# Nanobody design against Sporocytophaga TonB

The target is the energy transducer TonB from Sporocytophaga, possibly one domain of it. The binding site spans a helix, its neighbouring loops and the edge of a β-sheet.

Target sequence: MFRFILLFILILPVKTFGQNYKAAESSADSIIPATFKGDLQKFLVKTLKYPPEAVKEGIQGKVVVAFSVDTNGVISNPRVEKSVHESLDNEALRLIRLMPPWNPATQNGKTVMSEKSFPVIFRVTEK

Starting nanobody (VHH): QVQLQESGGGLVQPGGSLRLSCAASGTLSDKYFVGWYRQAPGKERELVASILGNAIEIYAESVEGRFTISRDNVKNTLYLQMNSLKPEDTAMYYCRDSYTDSWGQGTQVTVSS

Modelled complex:
Amino acid sequence: MFRFILLFILILPVKTFGQNYKAAESSADSIIPATFKGDLQKFLVKTLKYPPEAVKEGIQGKVVVAFSVDTNGVISNPRVEKSVHESLDNEALRLIRLMPPWNPATQNGKTVMSEKSFPVIFRVTEK
Amino acid sequence: QVQLQESGGGLVQPGGSLRLSCAASGTLSDKYFVGWYRQAPGKERELVASILGNAIEIYAESVEGRFTISRDNVKNTLYLQMNSLKPEDTAMYYCRDSYTDSWGQGTQVTVSS
């Protein structure tokens, strides 16, 4: 009786309950990352510039800016995680500071604070 | 209007590589970003990689270091080299020229063991 009640509850809802429990655990462990809200390509073309002094001096490379996105999508603490040169670093930081609020990250359907990394690669091409 | 056609998708194992191509019927803009988007089932399209001329490349954080965008202005073709593929990269991949707001029909990438 005791085992059959648990097995029948667990067997009938155990396949559903065990699968639901595993699905709920997987769902609880998963996070949907924060995303830029709107048309990122069009925002970039209006905002991001190759600094003219960097072009003139042949300065190029990958800058990585990190920042926090809160539960309302507000960006805070923009910082250079991978530096190349002051001119490129400042331009990448400027881009992030001008971004509108993002779609915040979610976990189990609830918004959560998250960290984002935004790499920008500047290339001086003579091809 | 520029017409865009993607190719190079397919089924690949985790850790594998694919190279996507996007052929344009005319000149791809060099003053606007052109790039790759992807859409997994039940999700919105997301920007994967974007390039302005040959000067500035932007990547989604989830693909940084694994994917490389490039363009061939003689062939009017945009490429996406996709390395170290993961199951979460499974999606329909679309090419976009943001100047003309032109989209391709997409090419399916499936990463599965």

Numbering is sequential along each chain, with no antibody scheme. The nanobody's CDR2 pairs with the target strand at I121 and R123, while CDR1, CDR3 and the framework surround target Q41 on the helix. All structures and binding changes here are computed predictions, not laboratory measurements.

Substitutions are always in the nanobody. Each variant is built on and compared with the working design, the best one so far.

## 1. F33T+A55F+S98K

The modelled interaction gets much weaker. Binder F33 originally rests on target Q41, L44 and V45, binder A55 on target Y50, and binder S98 on target Q41. The variant has no reliable pose, so its own contacts are unknown.

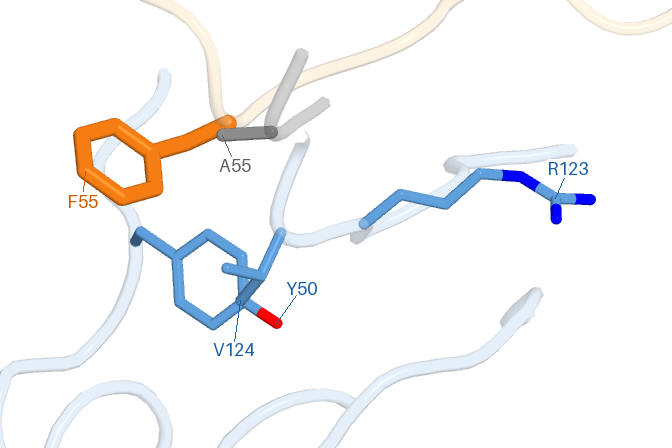
A55F near target Y50, R123 and V124, with the old side chain gray, the new one orange and target residues blue. In every panel, a dashed line is a polar contact in that particular model; a bond that most other predictions lack is treated as absent in the text.

## 2. V34T+S50Y+N54K

Predicted binding weakens sharply, and the nanobody cannot be placed with confidence. Binder S50 donates or accepts a hydrogen bond at target Q41, where tyrosine may be too bulky. Binder V34 only grazes Q41, and binder N54 lies against target T125.

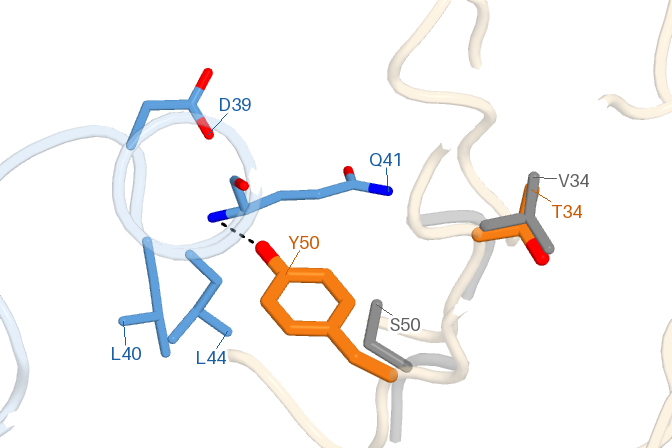
S50Y and V34T near target D39, L40, Q41 and L44.

## 3. Y32F+F33K+Y59L

This variant is far weaker in the model, with no dependable pose. Lysine may put a charge against target L44 and V45. The two replaced tyrosines, at binder 32 and 59, touch target V45 and I121 respectively.

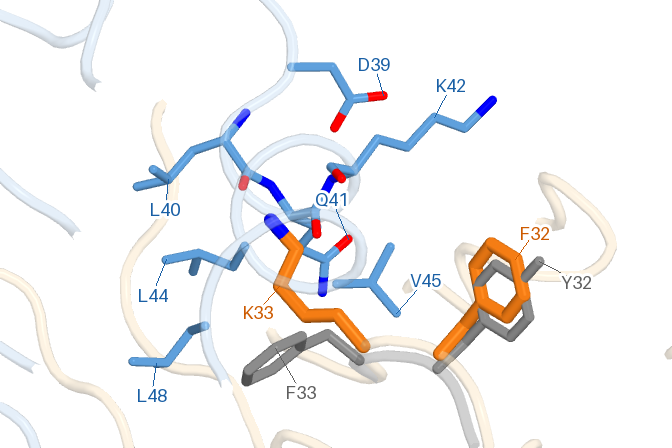
F33K and Y32F, overlaid on the earlier pose, near target Q41, L44 and V45.

## 4. Y32G+N54Q+Y59R

The modelled interaction weakens greatly and the pose is uncertain. Removing the rings that cover target V45 and I121 plausibly costs hydrophobic contact, though N54Q, beside target T125, may contribute.

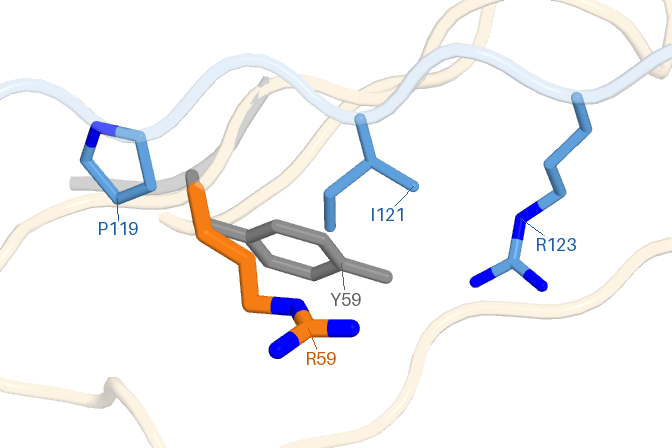
Y59R near target P119, I121 and R123.

## 5. F33L+R96W

Computed binding is much weaker, without a trustworthy pose. Binder R96 forms a salt bridge with target D39 and a hydrogen bond with target Q41. Tryptophan cannot supply that charge, and leucine offers the helix less surface than phenylalanine.

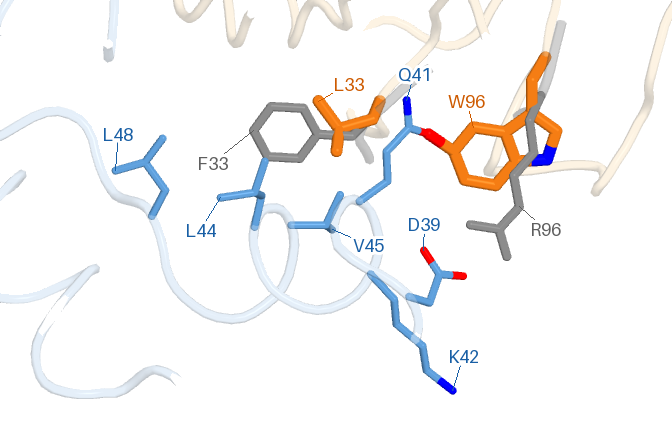
F33L and R96W near target D39, Q41, L44 and V45.

## 6. F33W+S50E+R96E

A large weakening is predicted, and no clear pose emerges. Glutamate at binder 96 would face target D39 with a like charge. The other two substitutions add bulk around target Q41, which may crowd it.

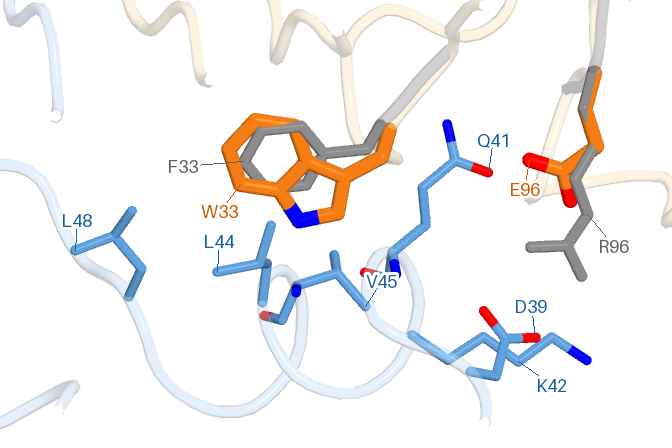
F33W and R96E, overlaid on the earlier pose, near target D39, Q41, K42 and L44.

## 7. F33L+E57Q+I58V

The modelled interaction becomes far weaker. Binder Q57 keeps the backbone bond to target I121 but loses the packing on I121 and R123 and the salt bridge to R123. The shorter binder V58 misses target V120, and binder L33 misses target L44. Binder S50 also lets go of target Q41, and new backbone bonds from binder 33 and 54 apparently do not compensate.

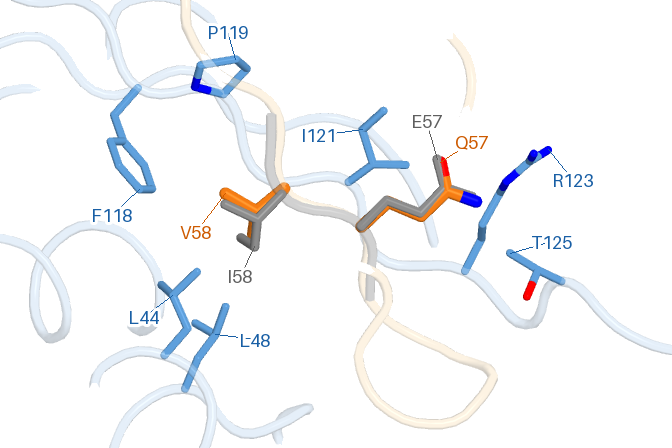
I58V and E57Q near target L44, F118, I121 and R123.

## 8. F33A+V34Y

The modelled interaction gets stronger, and this becomes the working design. Binder A33 still touches target Q41 and V45, while the backbone of binder Y34 bonds to Q41. Binder Y32 leaves V45, but binder L52 now reaches target L44 and L48. Removing the phenylalanine ring may make room for that leucine, although the two substitutions are not tested separately.

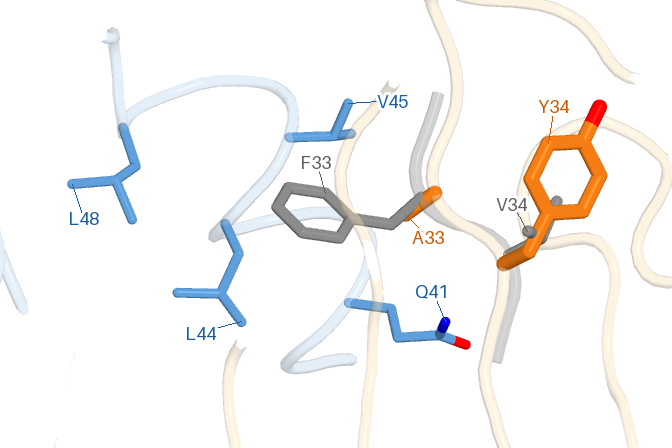
F33A and V34Y near target Q41, L44, V45 and L48.

## 9. Y34H+I58V+D101Y

Binding is predicted to be much weaker. Binder 34 loses its backbone bond to target Q41, and binder V58 again falls short of target V120. Binder Y101 merely leans on target K42, where aspartate forms a salt bridge. Removing the like charge near target D39 seemingly cannot offset these losses.

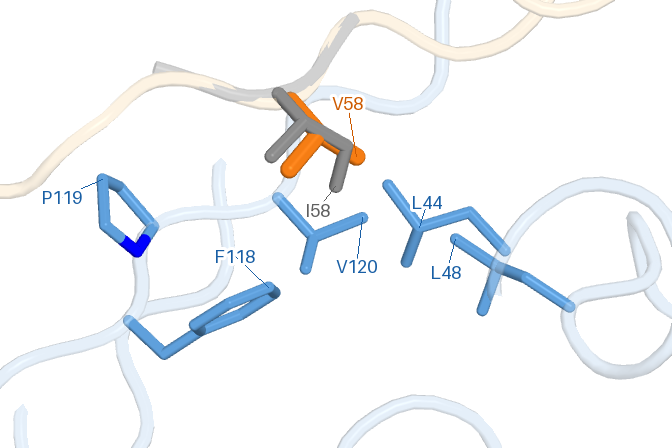
I58V near target L44, F118 and V120.

## 10. S50G+N54D

The modelled interaction weakens. Glycine gives up the serine's hydrogen bond and packing with target Q41, and binder A33 slips off target V45. Binder D54 bonds to target T125 and gains a salt bridge with target K127, but this peripheral pairing is probably worth less than the lost helix contacts.

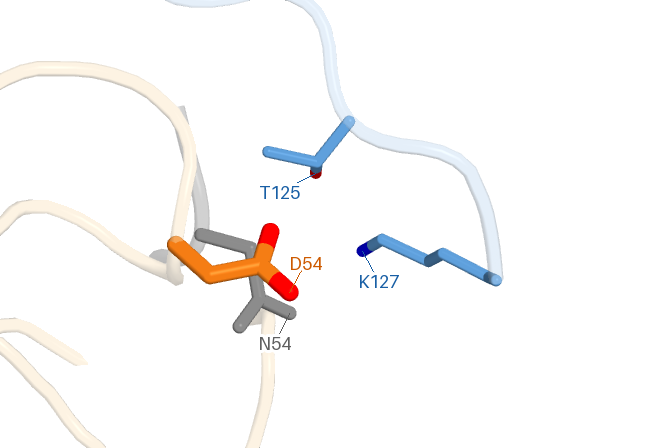
N54D near target T125 and K127.

## 11. G35H+S50D+S98G

The computed interaction is far weaker, leaving the binding pose unresolved. All three positions border target Q41. Histidine adds bulk, aspartate replaces a hydrogen-bonding hydroxyl with a charge, and glycine removes a contacting side chain. Any of these could disturb the glutamine's surroundings.

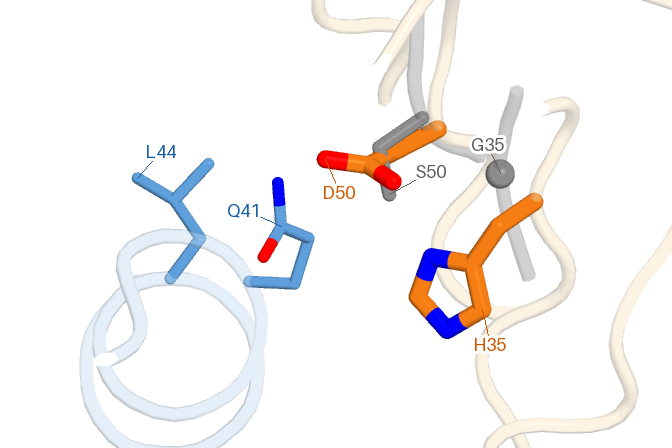
S50D and G35H near target Q41 and L44.

## 12. A33F+A55I+E57T

Predicted binding gets much weaker, with no credible pose. The large ring returns beside the target helix. Binder 55 and 57, whose backbones pair with target R123 and I121, both become β-branched, and threonine also gives up the salt bridge to R123. Their separate effects are unknown.

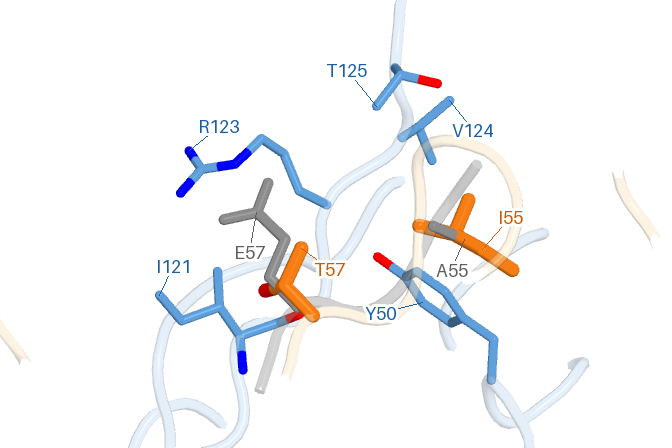
A55I and E57T, overlaid on the earlier pose, near target Y50, I121 and R123.

## 13. K31D+A33F

Here the modelled interaction is greatly weakened. Binder F33 regains target L44, but binder L52 loses target L44 and L48, and binder E64 stops packing against target K62. Binder 31 only brushes target V45 before and after. This suggests that the ring competes with L52 for the helix, though the charge reversal may also matter.

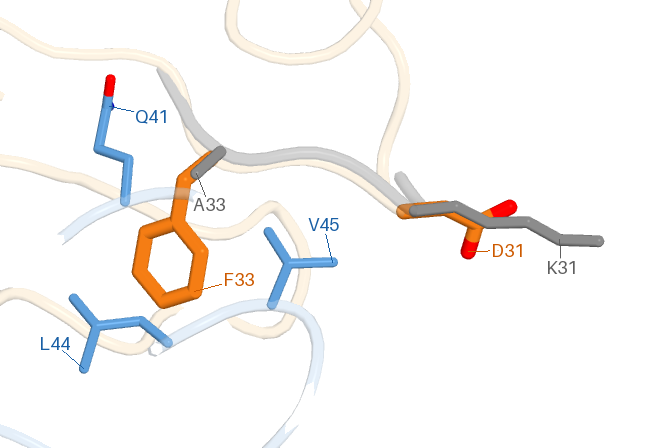
A33F and K31D near target Q41, L44 and V45.

## 14. G35Y+Y59T

The model gives a far weaker interaction and no firm pose. Tyrosine may not fit where binder G35 skims target Q41, and threonine probably covers target I121 less well than binder Y59 does.

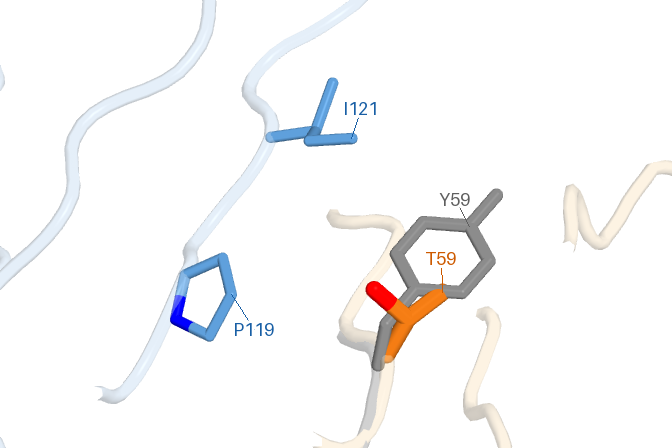
Y59T, overlaid on the earlier pose, near target P119 and I121.

## 15. N54D+E57P

A much weaker interaction is predicted, and the pose is unreliable. Proline has no backbone NH, so it likely disrupts the strand pairing with target I121, besides removing the salt bridge to target R123. N54D alters the binder residue bonded to target T125.

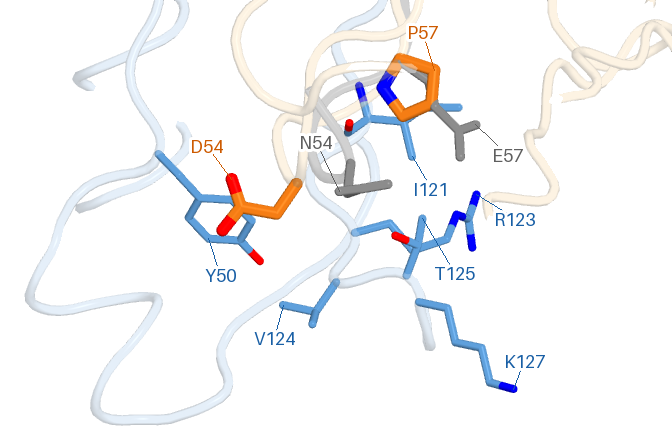
E57P and N54D, overlaid on the earlier pose, near target I121, R123 and T125.

## 16. A33I+L52S

The modelled interaction grows markedly weaker. Binder I33 adds a contact with target L44, but binder S52 makes no lasting contact where leucine covers target L44 and L48. Binder E61 also loses its bond to the backbone of target S117. Extra bulk at 33 appears to be a poor replacement for a hydrophobic residue at 52.

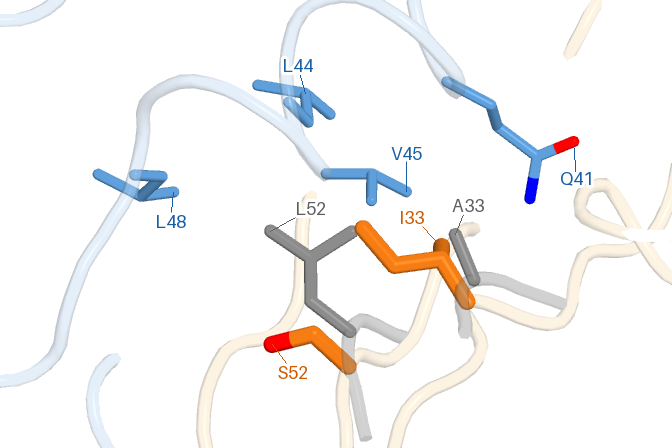
A33I and L52S near target Q41, L44, V45 and L48.

## 17. A55R+E57F

The modelled interaction strengthens, making this the working design. Both positions keep their backbone pairing. Binder R55 lies on target Y50, and binder F57 on target I121 and R123 without the former salt bridge. Binder L52 gains target V45, while binder E64 stops packing on target K62. The larger side chains may bury more surface, but the contacts do not clearly explain the gain.

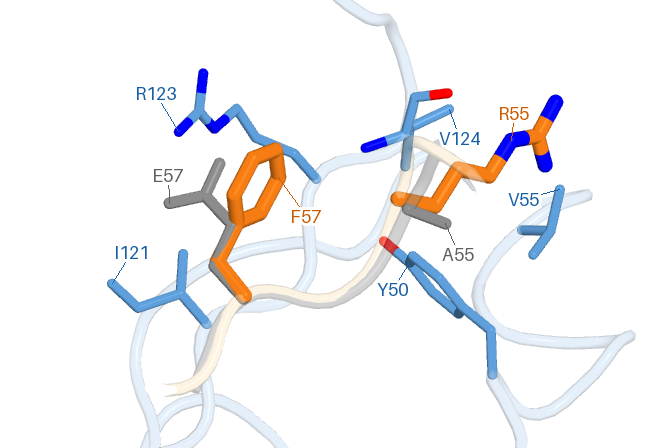
E57F and A55R near target Y50, I121 and R123.

## 18. Y32L+L52I+G53R

Predicted binding gets stronger, and the working design takes all three substitutions. Binder R53 hydrogen-bonds to the backbone of target V45 and L48, where glycine has no stable contact, plausibly capping the helix end. Binder I52 keeps target L44 and V45 but not L48, and binder L32 just grazes V45. The backbones of binder G35 and R96 now bond to target Q41, replacing bonds from the Y34 backbone and R96 side chain. Binder Y37 also bonds to target D39.

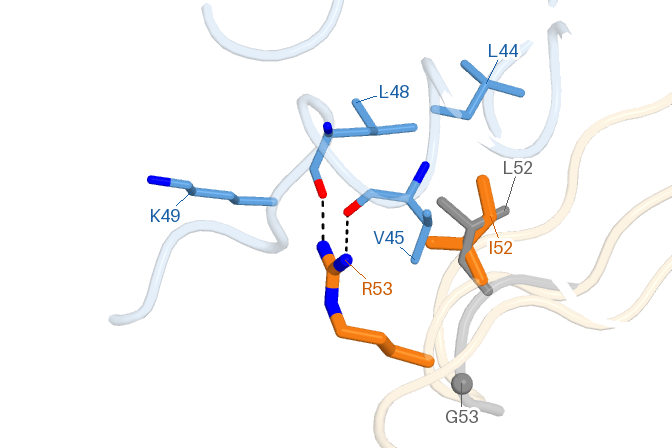
L52I and G53R near target L44, V45, L48 and K49.

## 19. A33F+R55L

The modelled interaction gets weaker, so the working design is unchanged. Binder L55 keeps target Y50 and the backbone pairing, and adds target V124. Binder F33, however, makes no consistent contact. The bonds from binder G35, R96 and Y37 gained in variant 18 disappear, while the Y34 bond returns. The ring may be shifting the fit around target Q41.

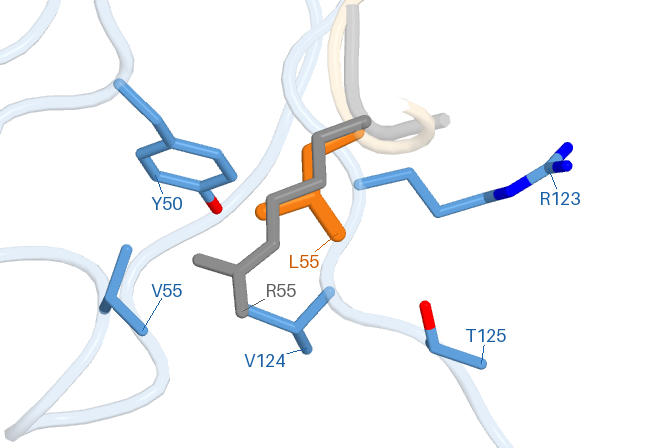
R55L near target Y50, R123 and V124.

## The resulting design

Variant 18 is the best overall, carrying Y32L+F33A+V34Y+L52I+G53R+A55R+E57F. Its modelled interaction is far stronger than the starting nanobody's, and its interface is predicted with confidence.

Final sequence: QVQLQESGGGLVQPGGSLRLSCAASGTLSDKLAYGWYRQAPGKERELVASIIRNRIFIYAESVEGRFTISRDNVKNTLYLQMNSLKPEDTAMYYCRDSYTDSWGQGTQVTVSS

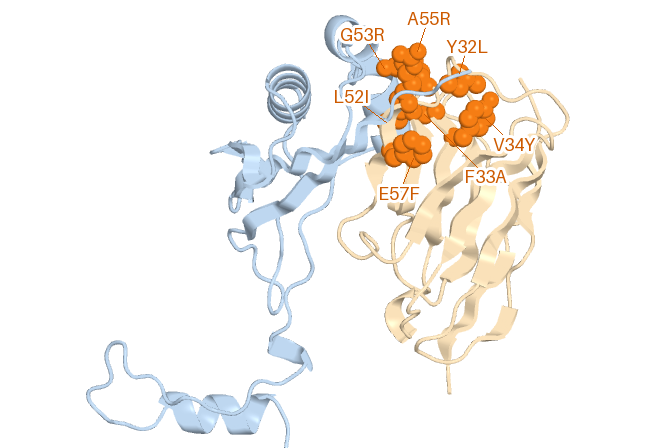
The final complex, with the target pale blue, the nanobody pale orange and side chains that differ from the start as orange spheres.

## What the predictions favor

Every variant combines substitutions, so preferences at single positions are inferences.

Around target Q41, the predictions favor small binder residues at A33, G35 and S50, with hydrogen bonds from S50, Y37 and nearby backbone. On the rest of the helix, they favor leucine or isoleucine at binder 52 against target L44 and V45, and arginine at binder 53 to reach the target backbone.

Along the target strand, they favor intact backbone pairing at binder 55 and 57, best seen with arginine and phenylalanine together. Binder I56 and I58 provide hydrophobic contact with target L48, Y50, F118, V120 and F122, and binder Y59 covers target I121. Binder R96, D101, E61 and E64 supply opposite charges for target D39, K42, K116 and K62 respectively.

The predictions argue against bulk at binder 33, 35 or 50, a small polar residue at 52, proline at 57, shortening I58, and replacing Y59 or R96.